Interviewer: The binder, an antibody Fv, covers a patch of strands and loops on a DUF424 family protein from the DPANN group.

The target sequence is: MVAVADKELIGKKFKFRNTDFFVNPRFYKGRSASEKEIIVLLKSAVSMNLVGAKSVACGKSSGAISDENILMISKKVPHAQAIVMQI

The starting binder is: VH: QVQLVQSGAEVKKPGASVKVSCKASGYSGLFAQAHWVRQAPGQGLEWMGEIITMLNRNNYNEKFKSRVTMTRDTSTSTVYMELSSLRSEDTAVYYCARYGTKQALDLWGQGTTVTVSS VL: DIQMTQSPSSLSASVGDRVTITCRASQGIDDDLAWYQQKPGKAPKLLIYSASKLYTGVPSRFSGSGSGTDFTFTISSLQPEDIATYYCQQRYDLPFTFGQGTKLEIK

Predicted structure:
């Protein structure tokens, strides 16, 4: 599982369907990385969980994410998950 | 190109259950979310609920909450809607639809006619 | 539940006419509104999302406007293939209710 969130979103909550979507720092923990580094990491990932426009764009660039995988948790914040078959 | 293909027409008696399938053809993987909408003969569209497959969360219209269950099978790219304790008023066409990134129902299945008669 | 009221319930118009359909919400819904077209015996199709944005492949004669509680759907020049029932739907709060529909016929 590779978890990536846009830096500015970490620790924030978004109202979604009358509940909170929390960008949990413990789940999205790790170092800051460039978009190019993230795309490389995602191309070899078995599964991914992405939050934010930049993170989801990296997922699309990796080939693992398309519009069918994207949930809008707010008008401007996408969320995507994928499981990549490796056989 | 992606299509939503639903299971065939059903004829049921009052008190029975029906389970309608909706398969995404031309796409393999996890749908973010799908909605179910029904339409009784000569009537308008009625939102029944949604399955947010990515979050493993369902929201049902309270009108149906005690009788409806929506499930998924990610391996087959299929979602299901089951309606129990059927009544004649449940006679309708049942549609599945994708709720896409434009936050609207941008792809619809062909509909499944369910007829409930004694 | 947010009630969505369409006007008129039905109308007849001639090819080339400008057609206007309204949709009113029982409370403010920002721009969280979509318009669908349903031809007889077919599933609905999305025409307009976010009150005013034209869905991909939809002819430019279709348009939408409004925010808050009052919304308008317009066909600038009616064509024979526009015979259908039109529905608005709000996506502001659960349950995501539809208007009752507007049946459009051509004379």
């Amino acid at each position: 599982m590779v978890a990536v969130a846009d830096k500015e979103l970490i620790g924030k909550k978004f109202k979604f369907r009358n509940t909170d979507f929390f960008v949990n720092p413990r789940f999205y923990k790790g170092r800051s990385a460039s978009e190019k580094e993230i795309i490389v990491l995602l191309k070899s990932a078995v599964s991914m969980n992405l939050v934010g426009a930049k993170s989801v764009a990296c997922g699309k660039s990796s080939g693992a994410i398309s519009d069918e995988n994207i949930l809008m948790i707010s008008k401007k914040v996408p969320h995507a998950q994928a499981i990549v078959m490796q056989i | 190109q992606v299509q939503l293909v639903q299971s065939g027409a059903e004829v049921k008696k009052p008190g029975a259950s029906v389970k309608v399938s909706c398969k995404a053809s031309g796409y393999s993987g996890l749908f973010a979310q799908a909605h179910w909408v029904r339409q009784a003969p000569g009537q308008g569209l009625e939102w029944m609920g949604e399955i947010i497959t990515m979050l493993n969360r369902n929201n049902y219209n309270e009108k149906f909450k005690s009788r409806v269950t929506m499930t998924r099978d990610t391996s087959t790219s299929t979602v299901y809607m089951e309606l129990s304790s059927l009544r004649s008023e449940d006679t309708a066409v049942y549609y599945c639809a994708r709720y896409g990134t434009k936050q609207a129902l941008d792809l619809w299945g062909q509909g499944t006619t369910v007829t409930v008669s004694s | 539940d947010i009630q969505m009221t369409q006007s008129p319930s039905s109308l007849s118009a001639s090819v080339g006419d400008r057609v206007t359909i309204t949709c009113r919400a029982s409370q403010g819904i920002d721009d969280d509104l979509a318009w669908y077209q349903q031809k007889p015996g077919k599933a609905p199709k999305l025409l307009i999302y976010s009150a005013s944005k034209l869905y991909t492949g939809v002819p430019s004669r279709f348009s939408g406007s409004g925010s808050g509680t009052d919304f308008t759907f317009t066909i600038s020049s009616l064509q024979p293939e526009d015979i259908a029932t039109y529905y608005c739907q709000q996506r502001y709060d659960l349950p995501f209710t539809f208007g009752q529909g507007t049946k459009l016929e051509i004379k």

What does that patch offer?

Designer: Hydrophobic strand residues, including F16, L71 and M72, and charged loop residues, including R17, E68 and K75. H: and L: mark the binder's heavy and light chains, target residues have no prefix, and numbering is sequential along each chain. Every structure and effect on binding here comes from computation, not experiment.

Interviewer: Each trial alters the best design so far, the parent. What does H:L55→V/L:D32→F do?

Designer: It is predicted to bind far more weakly. In the parent, H:L55 in CDR-H2 rests on F16 and L71, and L:D32 in CDR-L1 forms a salt bridge with K75. Valine is shorter and phenylalanine uncharged, but the variant's placement is too uncertain to tell what happens.

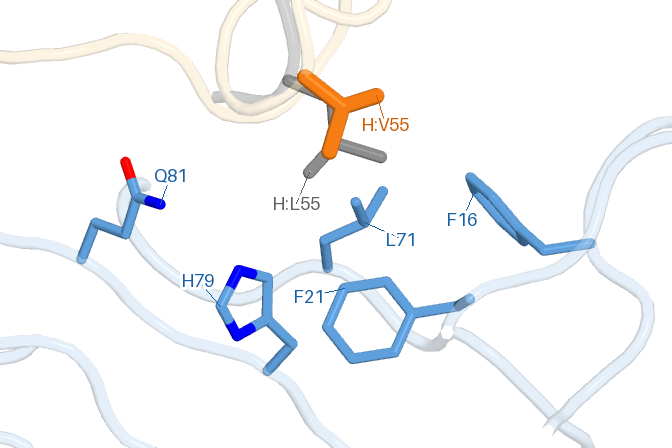
H:L55→V near F16, F21 and L71, with the old side chain gray, the new one orange and target residues blue. Each close-up shows one of several predicted models, with close polar atoms joined by dashes; the text counts only contacts that most of the models share.

Interviewer: And H:A32→P/H:T101→I?

Designer: The pair is predicted to bind more tightly and becomes the parent. Proline in CDR-H1 gives up alanine's backbone hydrogen bond with E68 but lies along E68 through L71. Isoleucine in CDR-H3 keeps threonine's contacts with I70 and M72 and adds D67. Better nonpolar packing may outweigh the lost bonding, though the changes share the credit.

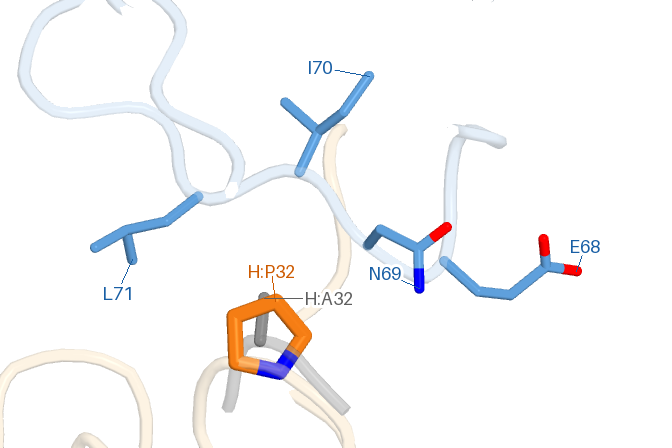
H:A32→P beside E68, N69, I70 and L71.

Interviewer: How about H:Q103→Y/L:D32→S?

Designer: Predicted binding is much weaker. Tyrosine keeps glutamine's contact with M72 and hydrogen-bonds to the K75 backbone, but serine loses the K75 salt bridge. That charge pairing may matter more than the new bond.

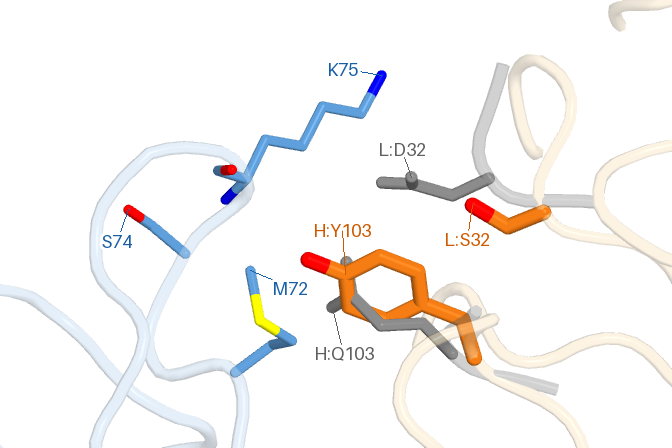
H:Q103→Y and L:D32→S near M72, S74 and K75.

Interviewer: What comes of H:F31→A/H:P32→F/H:I101→R?

Designer: This variant is predicted to bind more weakly. H:31 only grazes the target either way, while phenylalanine at H:32 loses proline's packing. Arginine gains a salt bridge with D67, but leaves M72 and sits near the like-charged K60, which may cancel the benefit.

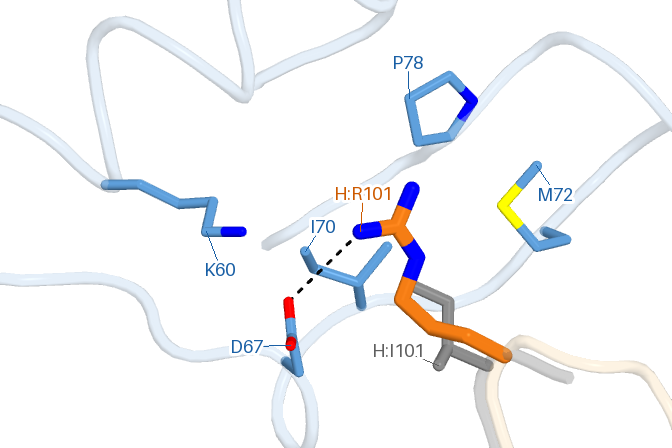
H:I101→R near K60, D67, I70 and M72.

Interviewer: And H:R57→I/L:D32→T?

Designer: Weaker binding is predicted. Isoleucine in CDR-H2 cannot make arginine's hydrogen bond to T19 and only brushes it. Threonine, like serine, loses the K75 bridge. Either loss could be responsible.

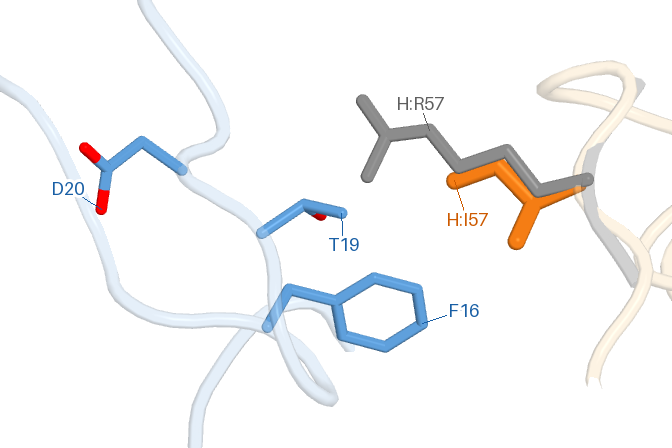
H:R57→I near F16, T19 and D20.

Interviewer: What about H:M54→N/H:L55→I?

Designer: They are predicted to bind far more weakly. Methionine spans L71, H79, A80 and Q81, with a backbone hydrogen bond to Q81. The shorter, polar asparagine bonds to H79 but abandons A80 and Q81. Isoleucine keeps F16 and F21 but loses L71, suggesting that shape matters as well as hydrophobicity.

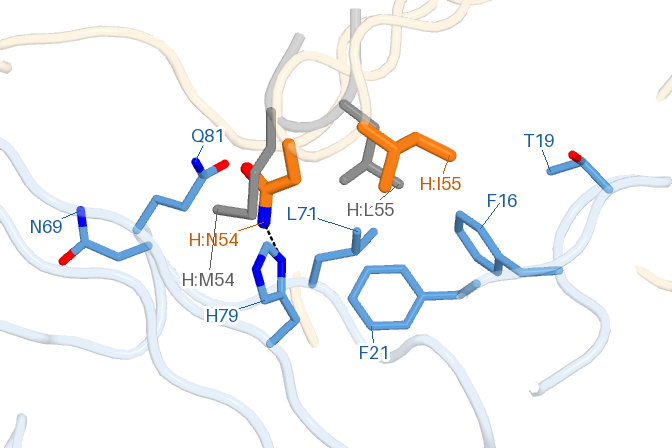
H:M54→N and H:L55→I near F16, F21, L71, H79 and Q81.

Interviewer: How does H:R57→M/H:Q103→M/L:Y92→E fare?

Designer: It is predicted to bind more tightly, and all three changes carry forward. H:M57 trades the T19 hydrogen bond for packing against F16 and R17. H:M103 extends from M72 to S74 and K75. Flexible nonpolar chains plausibly settle well on these surfaces. L:92 makes no lasting contact before or after, so its part is unclear.

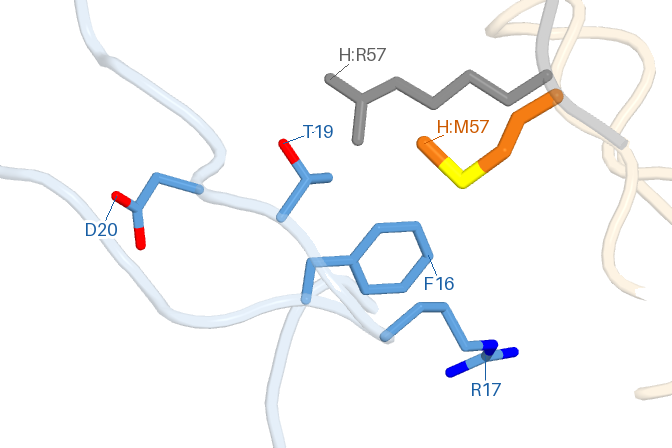
H:R57→M near F16, R17 and T19.

Interviewer: And H:E50→D/H:Y99→E/L:L94→F?

Designer: The prediction is weaker binding. Aspartate keeps the salt bridge with R17, H:E99 adds another where tyrosine hardly reached, and L:F94 touches N18 as well as R17. H:I52 loses touch with R17, but otherwise the contacts leave the decline unexplained.

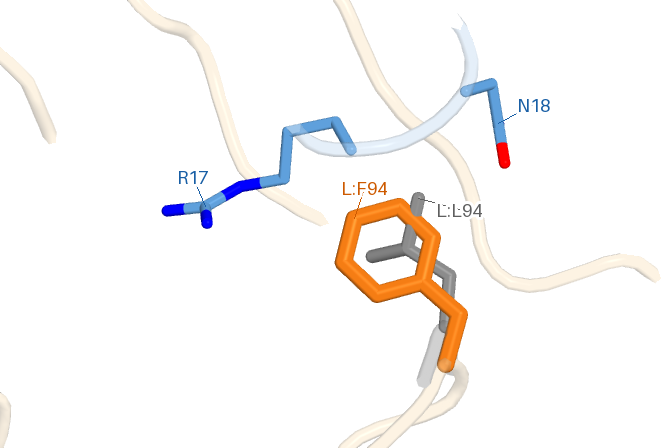
L:L94→F beside R17 and N18.

Interviewer: What happens with H:L30→R/H:Q33→Y?

Designer: Binding is predicted to weaken. Tyrosine preserves glutamine's hydrogen bond to R17 and contact with L71. Arginine only skims I83, and the H:30 backbone bond to N69 disappears. H:P32 also leaves N69 and I70, so CDR-H1 may be shifting.

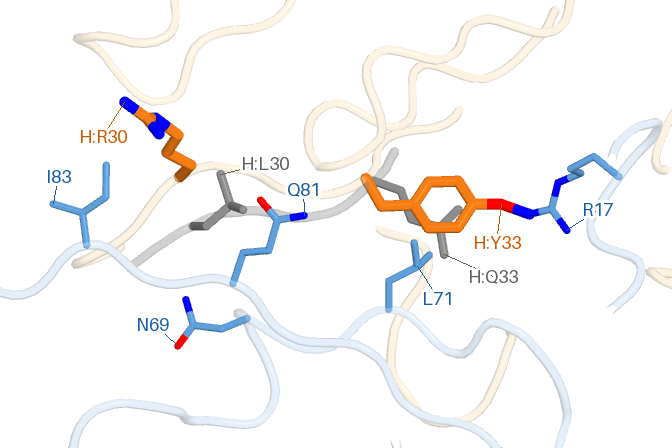
H:Q33→Y and H:L30→R near R17, N69, L71 and I83.

Interviewer: And H:L55→V/H:M103→Q?

Designer: That is predicted to bind much more weakly. Valine holds L71 but no longer reaches F16, and glutamine keeps M72 without S74 and K75. Reduced packing at both sites is the likely cost.

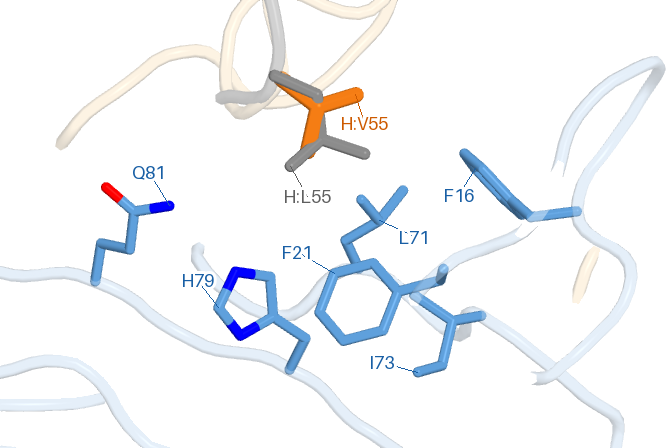
H:L55→V near F16, F21 and L71.

Interviewer: What about H:P32→I/L:L94→A?

Designer: It is expected to bind more weakly. Isoleucine keeps N69 and swaps I70 for L71, while neighbouring residues lose hydrogen bonds to N69 and R17. In CDR-L3, alanine seems too short to replace leucine against R17.

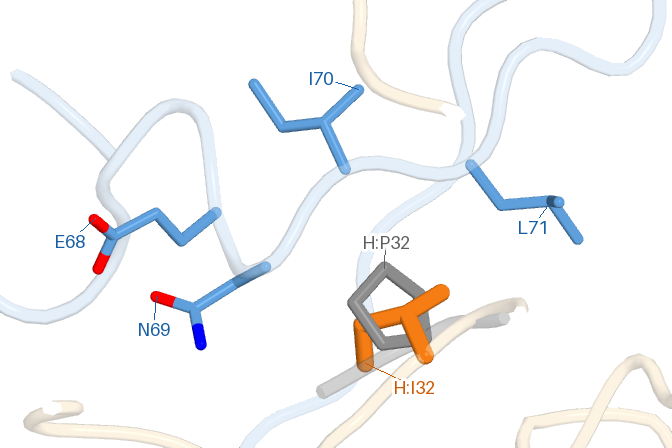
H:P32→I beside N69, I70 and L71.

Interviewer: And H:G29→T/H:P32→A/L:F96→Y?

Designer: Modelled binding is weaker. Threonine bonds to N69, which glycine only grazed, alanine regains the backbone bond with E68, and tyrosine adds a hydrogen bond to the ring's contact with R17. However, proline's packing on N69 and I70 goes, as do bonds from H:Y27, H:S28 and H:L30. The new bonds apparently fail to compensate.

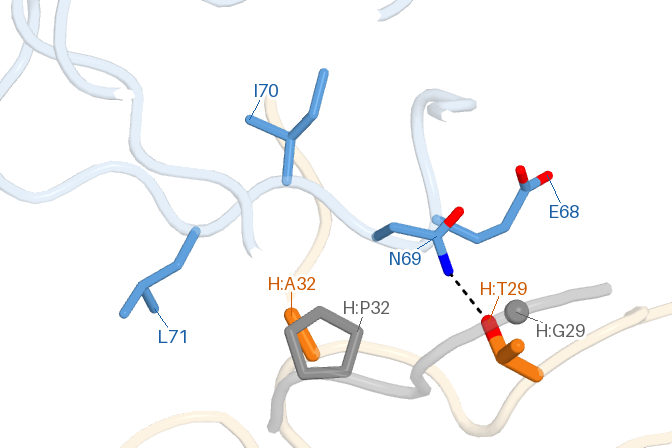
H:P32→A and H:G29→T near E68, N69, I70 and L71.

Interviewer: How about H:G29→S/L:R91→Y?

Designer: These are predicted to bind more weakly. Tyrosine removes a positive charge near K75, which should help, but makes no stable contact. Serine only brushes N69 and Q81, and H:Y27 and H:S28 again lose their bonds. Glycine's backbone freedom may help this loop fit.

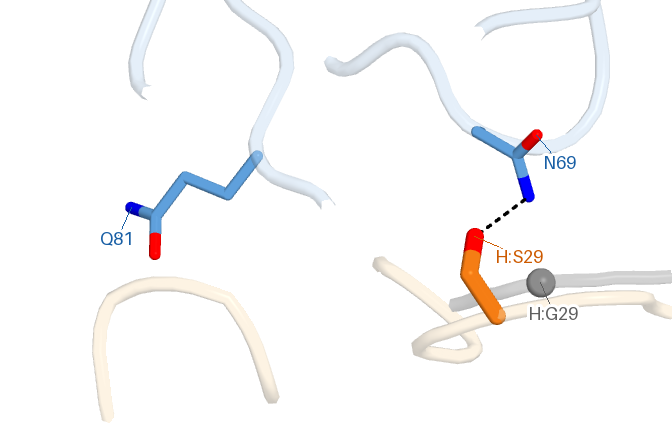
H:G29→S near N69 and Q81.

Interviewer: And H:Y27→W/H:I52→F?

Designer: Far weaker binding is predicted. Tryptophan still lies against E68 but loses tyrosine's hydrogen bond to its backbone. Phenylalanine touches F16, R17 and L71 as isoleucine does, yet H:M54 loses L71 and H79, perhaps displaced by the ring.

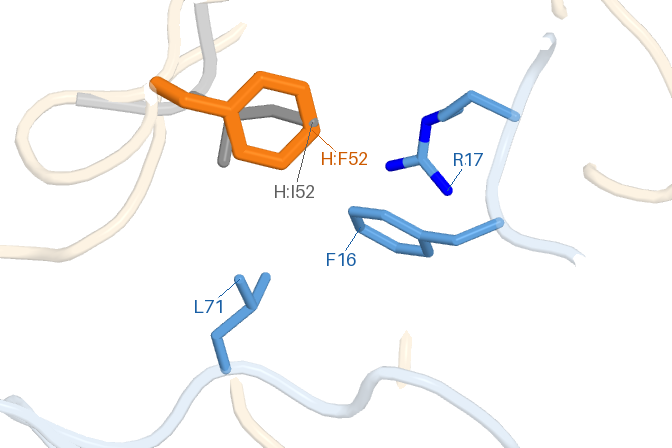
H:I52→F beside F16, R17 and L71.

Interviewer: What does H:Q33→E/H:A34→M do?

Designer: It is predicted to bind more tightly and becomes the parent. Glutamate, shaped much like glutamine, stays against L71 and turns the hydrogen bond with R17 into a salt bridge. That is a plausible source of the gain, although H:34, with no steady target contact as either residue, could act indirectly. H:M57 also picks up T19, while the H:S28 and H:L30 bonds to N69 lapse.

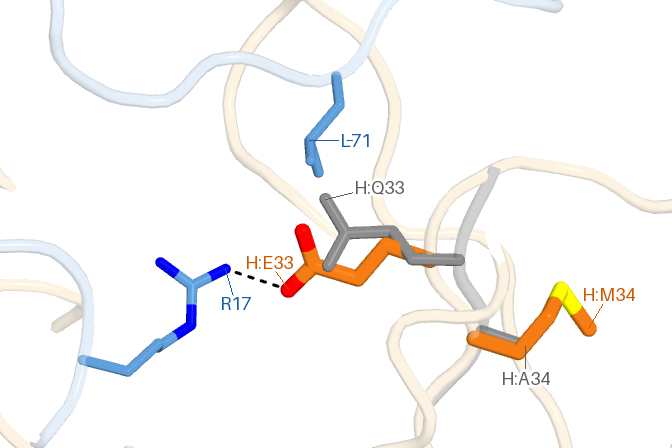
H:Q33→E and H:A34→M with R17 and L71.

Interviewer: And H:I52→W/H:M57→L?

Designer: The variant is predicted to bind far more weakly. Both original residues lie against F16 and R17. Tryptophan might crowd that site, but no reliable bound structure emerges to show it.

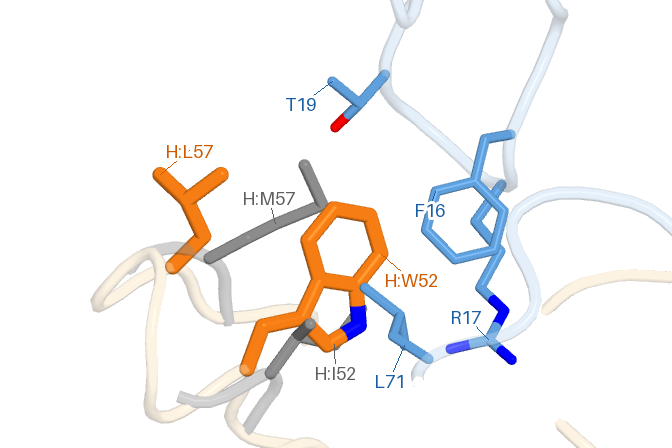
H:I52→W and H:M57→L near F16, R17, T19 and L71.

Interviewer: Which design is best overall?

Designer: The one carrying H:A32→P/H:Q33→E/H:A34→M/H:R57→M/H:T101→I/H:Q103→M/L:Y92→E. It is predicted to bind far more tightly than the start, with a confidently modelled interface.

Its sequence is: VH: QVQLVQSGAEVKKPGASVKVSCKASGYSGLFPEMHWVRQAPGQGLEWMGEIITMLNMNNYNEKFKSRVTMTRDTSTSTVYMELSSLRSEDTAVYYCARYGIKMALDLWGQGTTVTVSS VL: DIQMTQSPSSLSASVGDRVTITCRASQGIDDDLAWYQQKPGKAPKLLIYSASKLYTGVPSRFSGSGSGTDFTFTISSLQPEDIATYYCQQREDLPFTFGQGTKLEIK

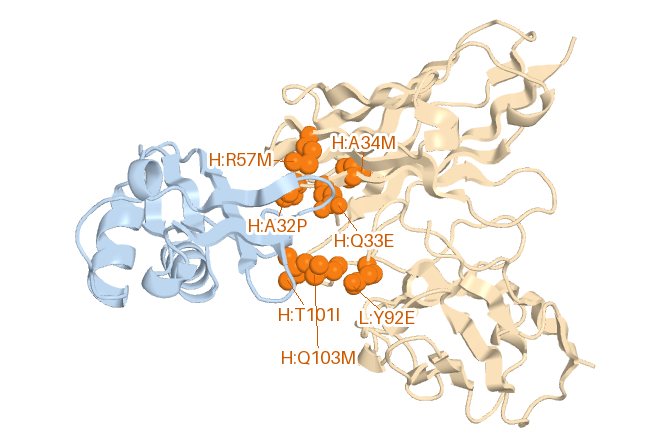
The final complex, with the target pale blue, the binder pale orange and side chains that differ from the start as orange spheres.

Interviewer: So what does this target want from a binder?

Designer: The predictions favor well-fitted nonpolar side chains on its strands: H:I52, H:M54 and H:L55 around L71, H:M57 against F16, and H:M103 along M72, S74 and K75. On the loop, they favor H:P32 and H:I101 against I70, with glycine retained at H:29.

They also favor complementary charges. H:E33 and H:E50 pair with R17, which L:L94 and L:F96 flank. L:D31 and L:D32 pair with K75, and H:R98 with E68, where H:Y27 also bonds.

They disfavor designs with an aromatic at H:52, a beta-branched residue at H:55, no acid at L:32, or new polar bonds gained at the expense of packing. Since the changes come in groups, each single-position preference remains an inference.